User: What surface of the target does this minibinder cover? The target is an arthropod homolog of the Ragulator complex protein LAMTOR2.

Target sequence: MLKPRALVDILNQANTGGVRSSLLLNQDGVLLAFSGAVNREFKDARVKSAIASTVWNAYERTGRAAFNESGLNTLLIENDEGVCVVTKVSSLLLCLFADEGVGFGILKAKAEIIAKYLEEPLQKVSAC

Starting binder: MIEIDLRSSPPQRKFLSKILEEAKQKLLKNIADEDDDDIEEELEIFEKKRKIGLRKVRIVLEFN

A model of the two together, with the target as the first chain:
Amino acid sequence: MLKPRALVDILNQANTGGVRSSLLLNQDGVLLAFSGAVNREFKDARVKSAIASTVWNAYERTGRAAFNESGLNTLLIENDEGVCVVTKVSSLLLCLFADEGVGFGILKAKAEIIAKYLEEPLQKVSAC
Amino acid sequence: MIEIDLRSSPPQRKFLSKILEEAKQKLLKNIADEDDDDIEEELEIFEKKRKIGLRKVRIVLEFN
């Protein structure tokens, strides 16, 4: 089993260029790792996890039903709070939250890089 | 790639609003074991995010 500290170290690599927080969660919205240390950041991350997973699941179902698509790979959300990317890595979801003004392309590219870093550690603890 | 601009689509805003209510229920389930003060704090955080999350929302979906 990959230790939580190793996952957090990888997530922390994403926290540059306007990215404020990085989360790794399962599809039930359970927060597995995040780039934060204080109790208030944890509560905020847990709320974000419930939202992100629910939005992901809803649009994945809608994409299959309404758009005849095979599966959701990336979800990007922009609002007054900032920009969020959600992407799938193994059986988990990786979320990056960034300040307003961070471009979708840059945020998506960073998420893809971090997801790639996560693939090998996650593969070592599970059968692929 | 599918782009959804919720400022220009009342049905999509209503759909997102329903998704956020579902997310509230998921959060409550996930934190059910915490004491009342911690639950109230996380709910306050959620409600603040829900209020912001329904303004200037643009969603981009990329499928395989």

Model: It covers one helix face and a neighboring strand edge. The binder's two helices flank a largely hydrophobic stretch from target Val47 to Tyr59, while its last strand pairs with target Asn73 to Glu78. All structures and outcomes here are predictions, untested by experiment.

Each variant is compared with the parent, the best design so far. Substituted residues are the binder's, and the partners they touch are the target's.

User: What happens with tyrosine in place of Phe15 and methionine in place of Glu42?

Model: Phe15 rests against target Tyr59, while Glu42 touches Lys43 and forms a salt bridge with Arg46. This variant scores above the starting design and becomes the parent. Tyr15 keeps the ring contact and adds hydrogen bonds to Thr62 and the Ala58 backbone. Met42 gives up the salt bridge to lie along Lys43, Arg46 and Val47. Either the anchored hydroxyl or the extra nonpolar contact could explain the gain.

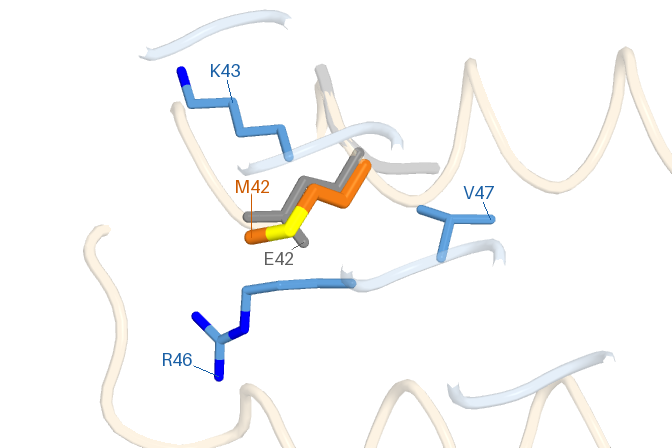
Methionine in place of Glu42 beside target Lys43, Arg46 and Val47, with the old side chain gray, the new one orange and target residues blue. These views use one predicted model apiece and draw its polar contacts as dashes; the text goes by what most predictions agree on, which may be fewer bonds.

User: And leucine in place of Tyr15, with serine in place of Glu22?

Model: Tyr15 makes the contacts just described, and Glu22 pairs with target Arg61. The variant scores about level with the parent, which stays. Leu15 only grazes Tyr59 and Thr62, and Ser22 hardly reaches Thr54. The contacts don't explain why losing those polar bonds costs so little.

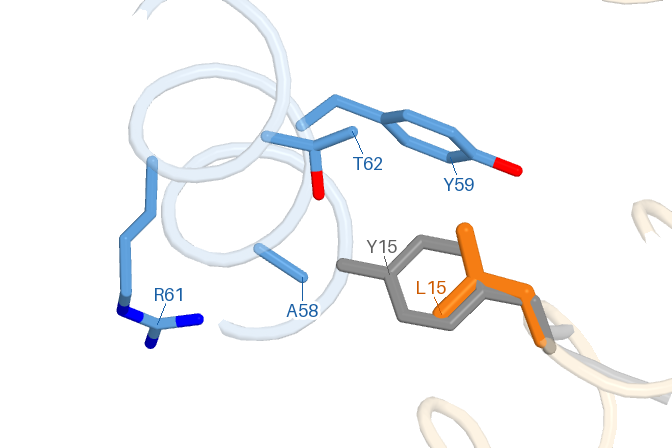
Leucine in place of Tyr15, with target Ala58, Tyr59, Arg61 and Thr62.

User: What about phenylalanine in place of both Leu27 and Ile59, glutamine in place of Asn30 and serine in place of Glu62?

Model: Leu27 touches target Val47 and Ala50, Ile59 touches Tyr59, and Asn30 hydrogen-bonds to Asp28, Gly29 and Arg46. Glu62, besides pairing strands, bonds to Thr74 and Lys108. Together the substitutions are predicted to diminish binding. Both rings reach more residues, but Gln30 holds only Asp28, and Ser62 keeps only the backbone pairing. Lost polar bonds or crowding may be responsible.

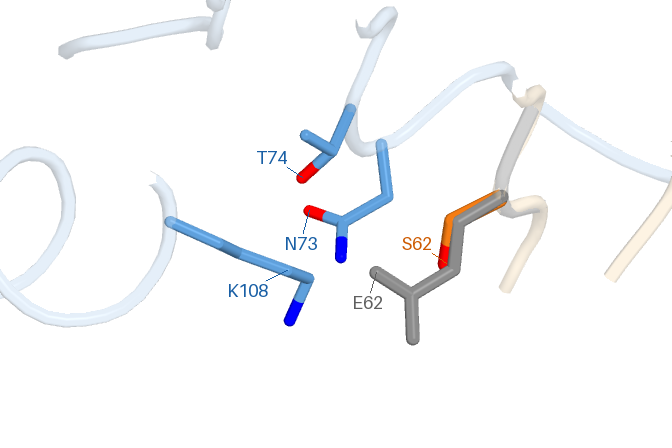
Serine in place of Glu62, with target Asn73, Thr74 and Lys108.

User: Alanine in place of Ile52 and isoleucine in place of Glu62?

Model: Ile52 lies against target Asn79 and Glu81, and Glu62 has its salt bridge to Lys108. Predicted binding is essentially unchanged, so neither is kept. Ala52 still meets Glu81, and Ile62 preserves the strand pairing while leaning on Thr74 and Lys108. Nonpolar contact may offset the lost charge pair.

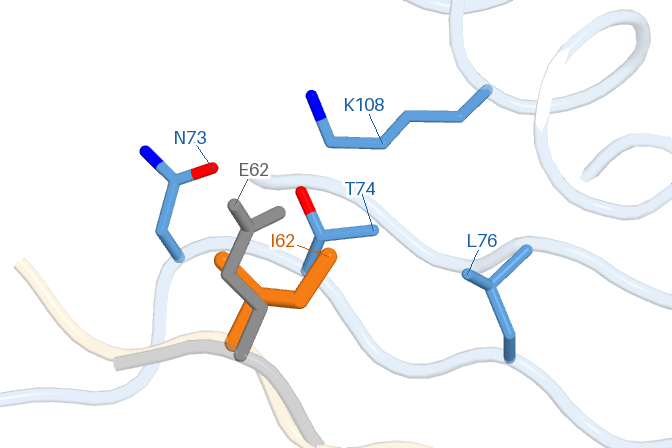
Isoleucine in place of Glu62, with target Asn73, Thr74, Leu76 and Lys108.

User: Suppose isoleucine in place of Glu62 comes with arginine in place of both Lys26 and Glu40, and aspartate in place of Glu34?

Model: Glu62, Lys26 and Glu34 form salt bridges with target Lys108, Asp28 and Arg46, respectively; Glu40 has no lasting partner. The combination is predicted to boost binding, and all four carry forward. Ile62 sits as before, Arg26 touches Asp28 without the bridge, Asp34 keeps Arg46, and Arg40 stays free. Binder Asn64 gains a hydrogen bond to Asn73. Isoleucine suits strands, but the previous variant has it too, so it cannot take sole credit.

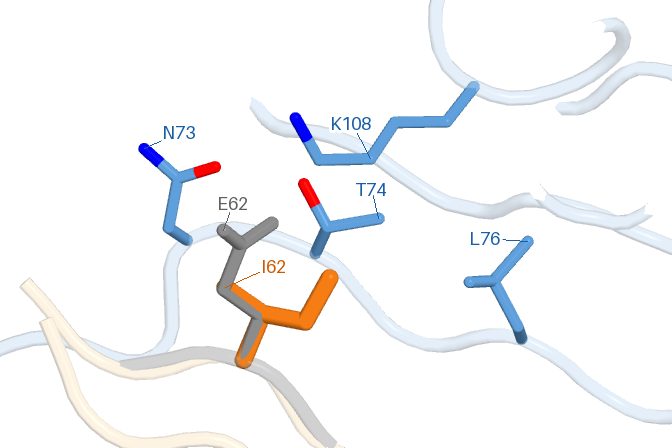
Isoleucine in place of Glu62, near target Thr74, Leu76 and Lys108.

User: How about lysine in place of Ile2 and isoleucine in place of Leu6?

Model: Ile2 contacts target Phe67, and Leu6 contacts Tyr59. The variant scores above the parent and replaces it. Lys2 now lies against Glu69, Ile6 retains Tyr59, and binder Glu41 gains a salt bridge to Arg40. A positive charge near the acidic Glu69 plausibly helps, though neither substitution is tried alone.

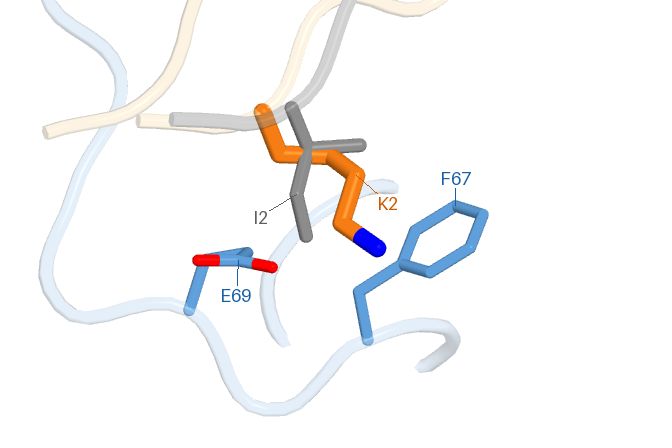
Lysine in place of Ile2, with target Phe67 and Glu69.

User: Methionine in place of Ile4, asparagine in place of Glu41, leucine in place of Ile52 and glutamate in place of Val60?

Model: Ile4 touches target Phe67, Glu41 bridges Arg40 and Lys43, Ile52 meets Asp80 and Glu81, and Val60 covers Leu76 and Phe104. This set scores below the parent. Met4 keeps Phe67, but Asn41 offers only a hydrogen bond to Lys43, and Leu52 loosens. Glu60 puts a charge against hydrophobic residues, a likely cost alongside the lost salt bridges.

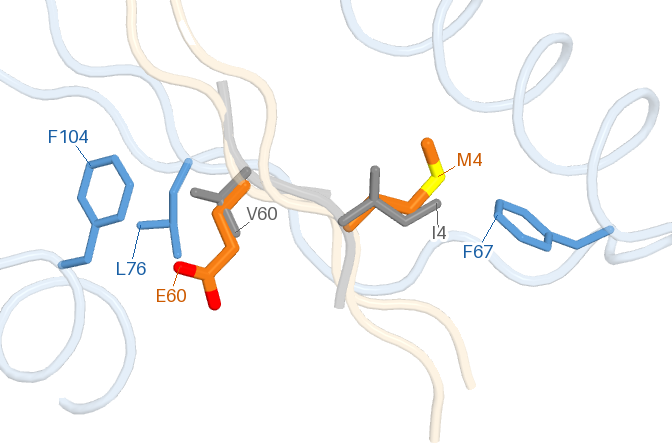
Glutamate in place of Val60 and methionine in place of Ile4, with target Phe67, Leu76 and Phe104.

User: What do leucine in place of Glu47 and tyrosine in place of Ile62 do?

Model: Glu47 has no stable contact, and Ile62 rests on target Thr74 and Lys108. They are predicted to diminish binding sharply. Leu47 brushes Ile51 and Tyr62 adds Leu76, but binder Arg26 and Asn30 both let go of Asp28. The first helix may shift, though the local contacts don't show why.

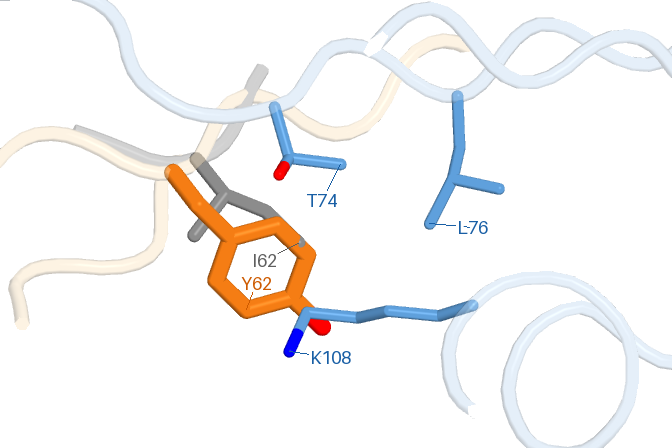
Tyrosine in place of Ile62, with target Thr74, Leu76 and Lys108.

User: Alanine in place of Gln25 and arginine in place of Lys48?

Model: Neither binder residue consistently reaches the target. The variant scores much like the parent and is not adopted. The replacements make no lasting contact either, which probably explains the tolerance.

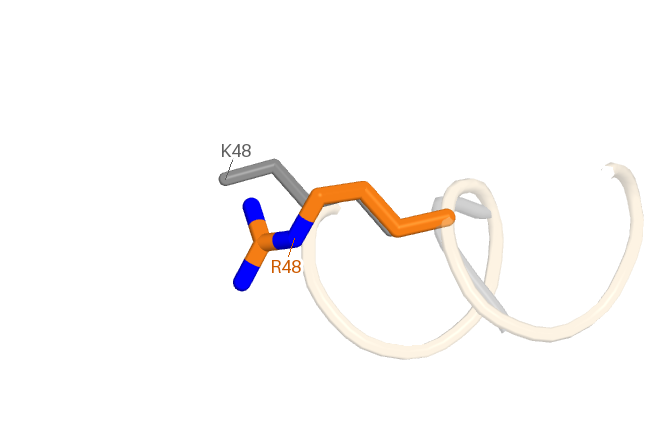
Arginine in place of binder Lys48, with no target residue near enough to draw.

User: And arginine in place of Lys48 with lysine in place of Arg55?

Model: Of these, only Arg55 has a partner, through a salt bridge to target Asp80. Predicted binding holds steady, and the parent stays. Lys55 scarcely reaches Asp80, and Arg48 approaches the like-charged Arg40. The Asp80 bridge therefore seems dispensable.

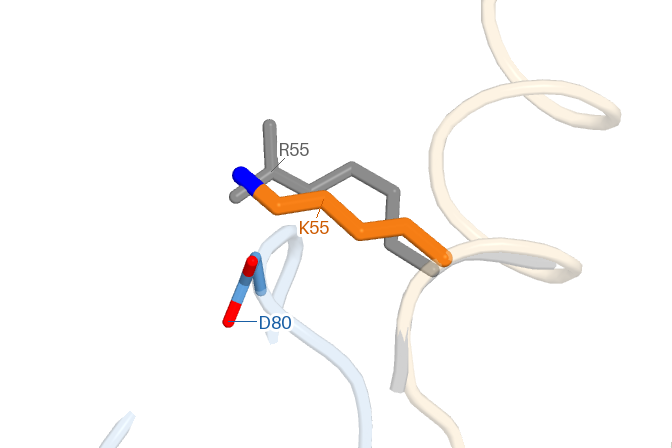
Lysine in place of Arg55, with target Asp80.

User: Alanine in place of Ile52 and leucine in place of Gly53?

Model: Ile52 touches target Asp80 and Glu81, while Gly53 skims Asn79. The result is roughly a tie, leaving the parent in place. Both new residues make only glancing contacts, and binder Lys49 loses its bridge to Glu81. Close packing against this target loop appears unnecessary.

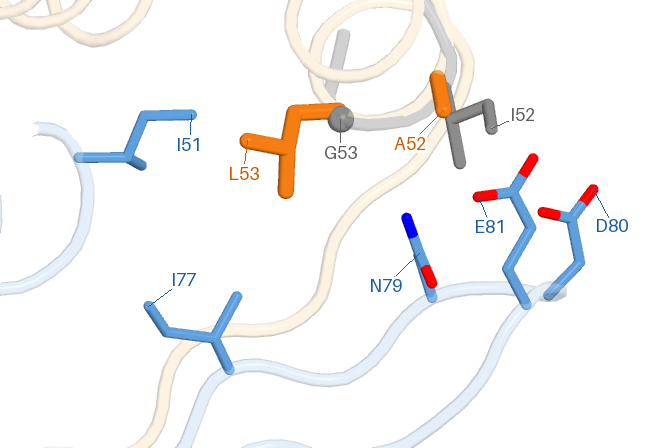
Alanine in place of Ile52 and leucine in place of Gly53, with target Ile51, Ile77, Asn79 and Glu81.

User: What of alanine in place of Ser17, aspartate in place of Glu21, lysine in place of Arg55 and tyrosine in place of Phe63?

Model: Ser17 and Glu21 lack steady partners, Arg55 pairs with target Asp80, and Phe63 nestles among Gly63, Glu69 and Leu72. The variant scores on a par with the parent, which is retained. Tyr63 adds Phe67 and a hydrogen bond to the Tyr59 backbone, while Lys55 slips from Asp80. These effects may be small or may cancel.

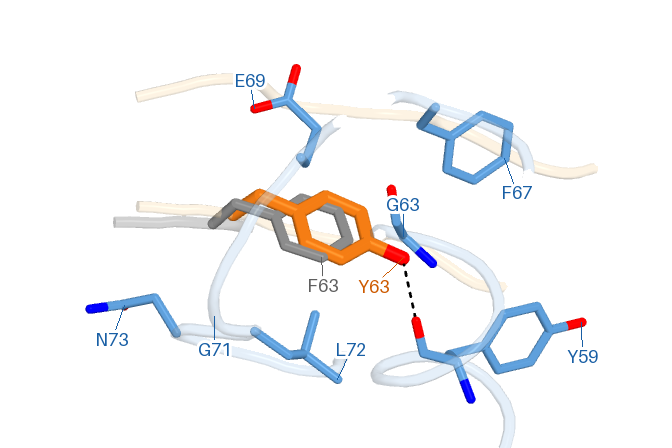
Tyrosine in place of Phe63, with target Tyr59, Gly63, Phe67, Glu69 and Leu72.

User: Tyrosine in place of Leu27, lysine in place of Ile45, methionine in place of Ile59 and glutamine in place of Ile62?

Model: Leu27 covers target Val47 and Ala50, and Ile45 spans Arg40, Lys43, Asp44 and Val47. Ile59 meets Tyr59, and Ile62 meets Thr74 and Lys108. This variant scores far below the parent. Tyr27 and Met59 reach further and Gln62 hydrogen-bonds to Lys108, but Lys45 has only a salt bridge to Asp44. Lost hydrophobic cover there, or bulk at binder position 27, may contribute.

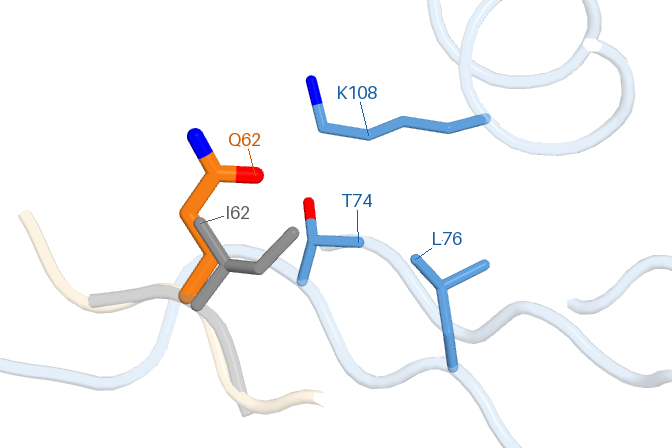
Glutamine in place of Ile62, with target Thr74, Leu76 and Lys108.

User: Histidine in place of Ile19 and asparagine in place of Ala23?

Model: Ile19 sits among target Thr54, Val55, Ala58 and Tyr59, and Ala23 fits against Ile51 and Thr54. The pair is predicted to diminish binding greatly. His19 retains only Ala58, and Asn23 loses steady contact. Polar groups seem poorly suited to this close, largely nonpolar face.

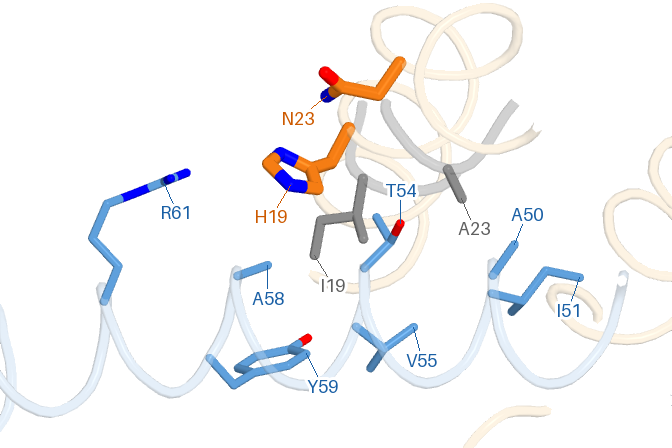
Histidine in place of Ile19 and asparagine in place of Ala23, with target Ile51, Thr54, Val55, Ala58 and Tyr59.

User: What about leucine in place of Ala23 and tyrosine in place of Arg58?

Model: Ala23 touches target Ile51 and Thr54; Arg58 lies on Phe104 and holds Glu78 by both backbone and salt bridge. The variant scores well below the parent. Leu23 adds Ala50, but binder Ile19 loses Tyr59 and binder Arg26 loses Asp28 and Ala50, suggesting that leucine wedges the helices apart. Tyr58 also forfeits the salt bridge.

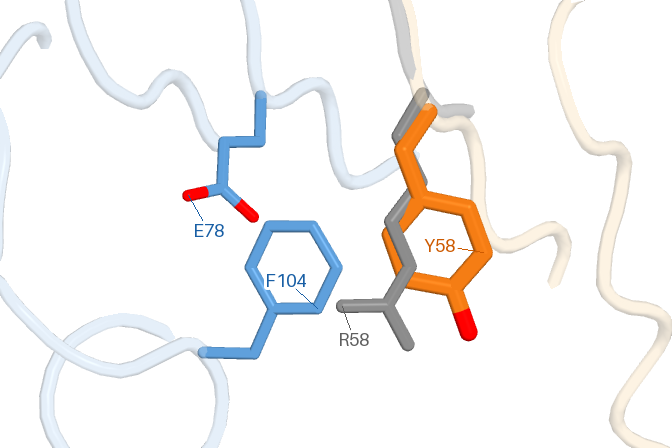
Tyrosine in place of Arg58, with target Glu78 and Phe104.

User: And leucine in place of Ala23 with proline in place of Glu41, glutamate in place of Arg58 and isoleucine in place of Leu61?

Model: Ala23 and Arg58 start as just described, Glu41 bridges target Arg40 and Lys43, and Leu61 touches Tyr59 and Leu72. Predicted binding is steeply diminished. Binder Ile19 and Arg26 lose the same contacts, again hinting at crowding by Leu23. However, Pro41 loses both bridges and may distort its helix, Glu58 faces the like-charged Glu78, and Ile61 trades Leu72 for Leu75, so the cause is unresolved.

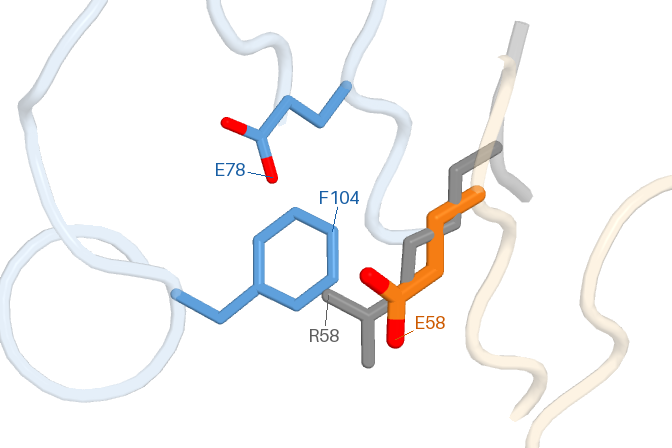
Glutamate in place of Arg58, with target Glu78 and Phe104.

User: Lysine in place of Ile4 and asparagine in place of Phe46?

Model: Ile4 contacts target Phe67, and Phe46 covers Val47 and Ile51. The variant scores below the parent by a wide margin. Lys4 still reaches Phe67, but Asn46 merely grazes Val47. Removing the ring from that hydrophobic patch is a likely cause, though the new charge may also hurt.

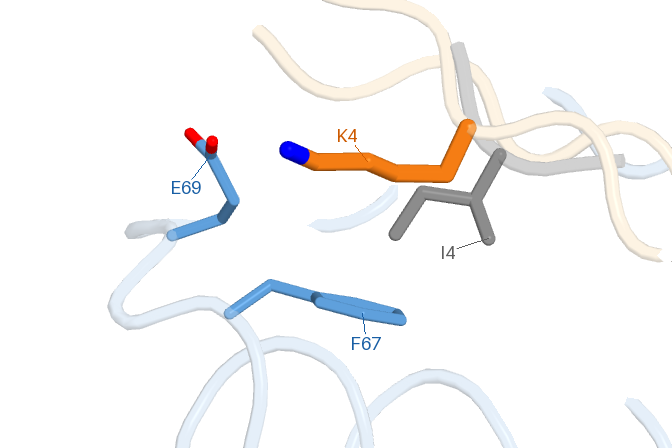
Lysine in place of Ile4, with target Phe67 and Glu69.

User: Aspartate in place of Glu41 and valine in place of Ile45?

Model: Both original residues reach target Arg40 and Lys43, and Ile45 also touches Asp44 and Val47. No real change in binding is predicted, and the parent stands. Asp41 keeps the Lys43 bridge and Val45 keeps Val47, so shorter side chains of the same character apparently suffice.

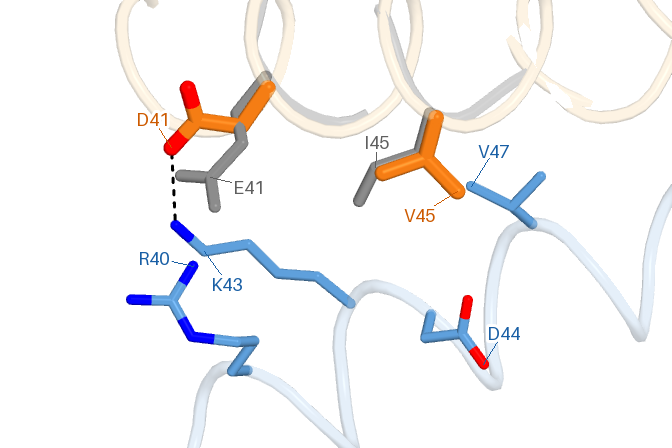
Valine in place of Ile45 and aspartate in place of Glu41, with target Arg40, Lys43, Asp44 and Val47.

User: Which design is best overall?

Model: The one carrying Lys2, Ile6, Tyr15, Arg26, Asp34, Arg40, Met42 and Ile62. It scores far above the start, and its interface is predicted with confidence.

Final binder: MKEIDIRSSPPQRKYLSKILEEAKQRLLKNIADDDDDDIREMLEIFEKKRKIGLRKVRIVLIFN

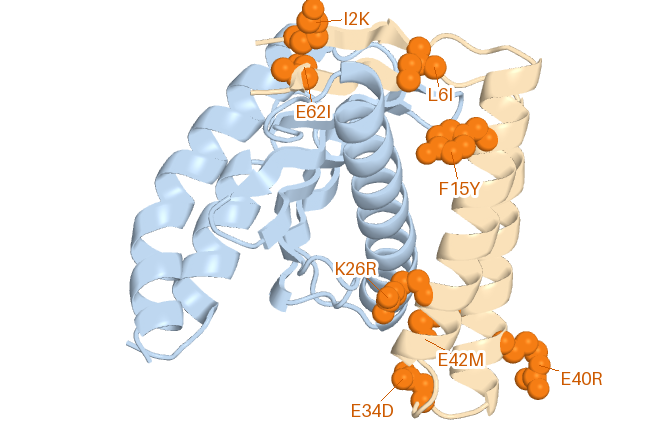
The final complex, with the target pale blue, the binder pale orange and side chains that differ from the start as orange spheres.

User: So what does this target want from a binder?

Model: The predictions favor a snug hydrophobic center against target Val47, Ile51, Val55 and Tyr59, supplied by the binder's aliphatic Ile19 and Leu27, small Ala23 and aromatic Phe46, with nonpolar Met42 and Ile45 alongside. They also favor a paired strand, with binder Val60 over target Leu76 and Phe104, and binder Arg58 opposite Glu78. Acidic residues at binder positions 34, 38 and 41 complement target Arg40, Lys43 and Arg46. Binder Tyr15, Lys2 and Ile62 each arrive in improved variants, while positions 48, 52 and 55 look tolerant.

Because the substitutions come in groups, these assignments are inferences. On the binder, the predictions argue against bulk at 23, polar residues at 19 or 46, lysine at 45, acids at 58 or 60, and aromatic rings at 27 or 62, even where a larger side chain touches more of the target.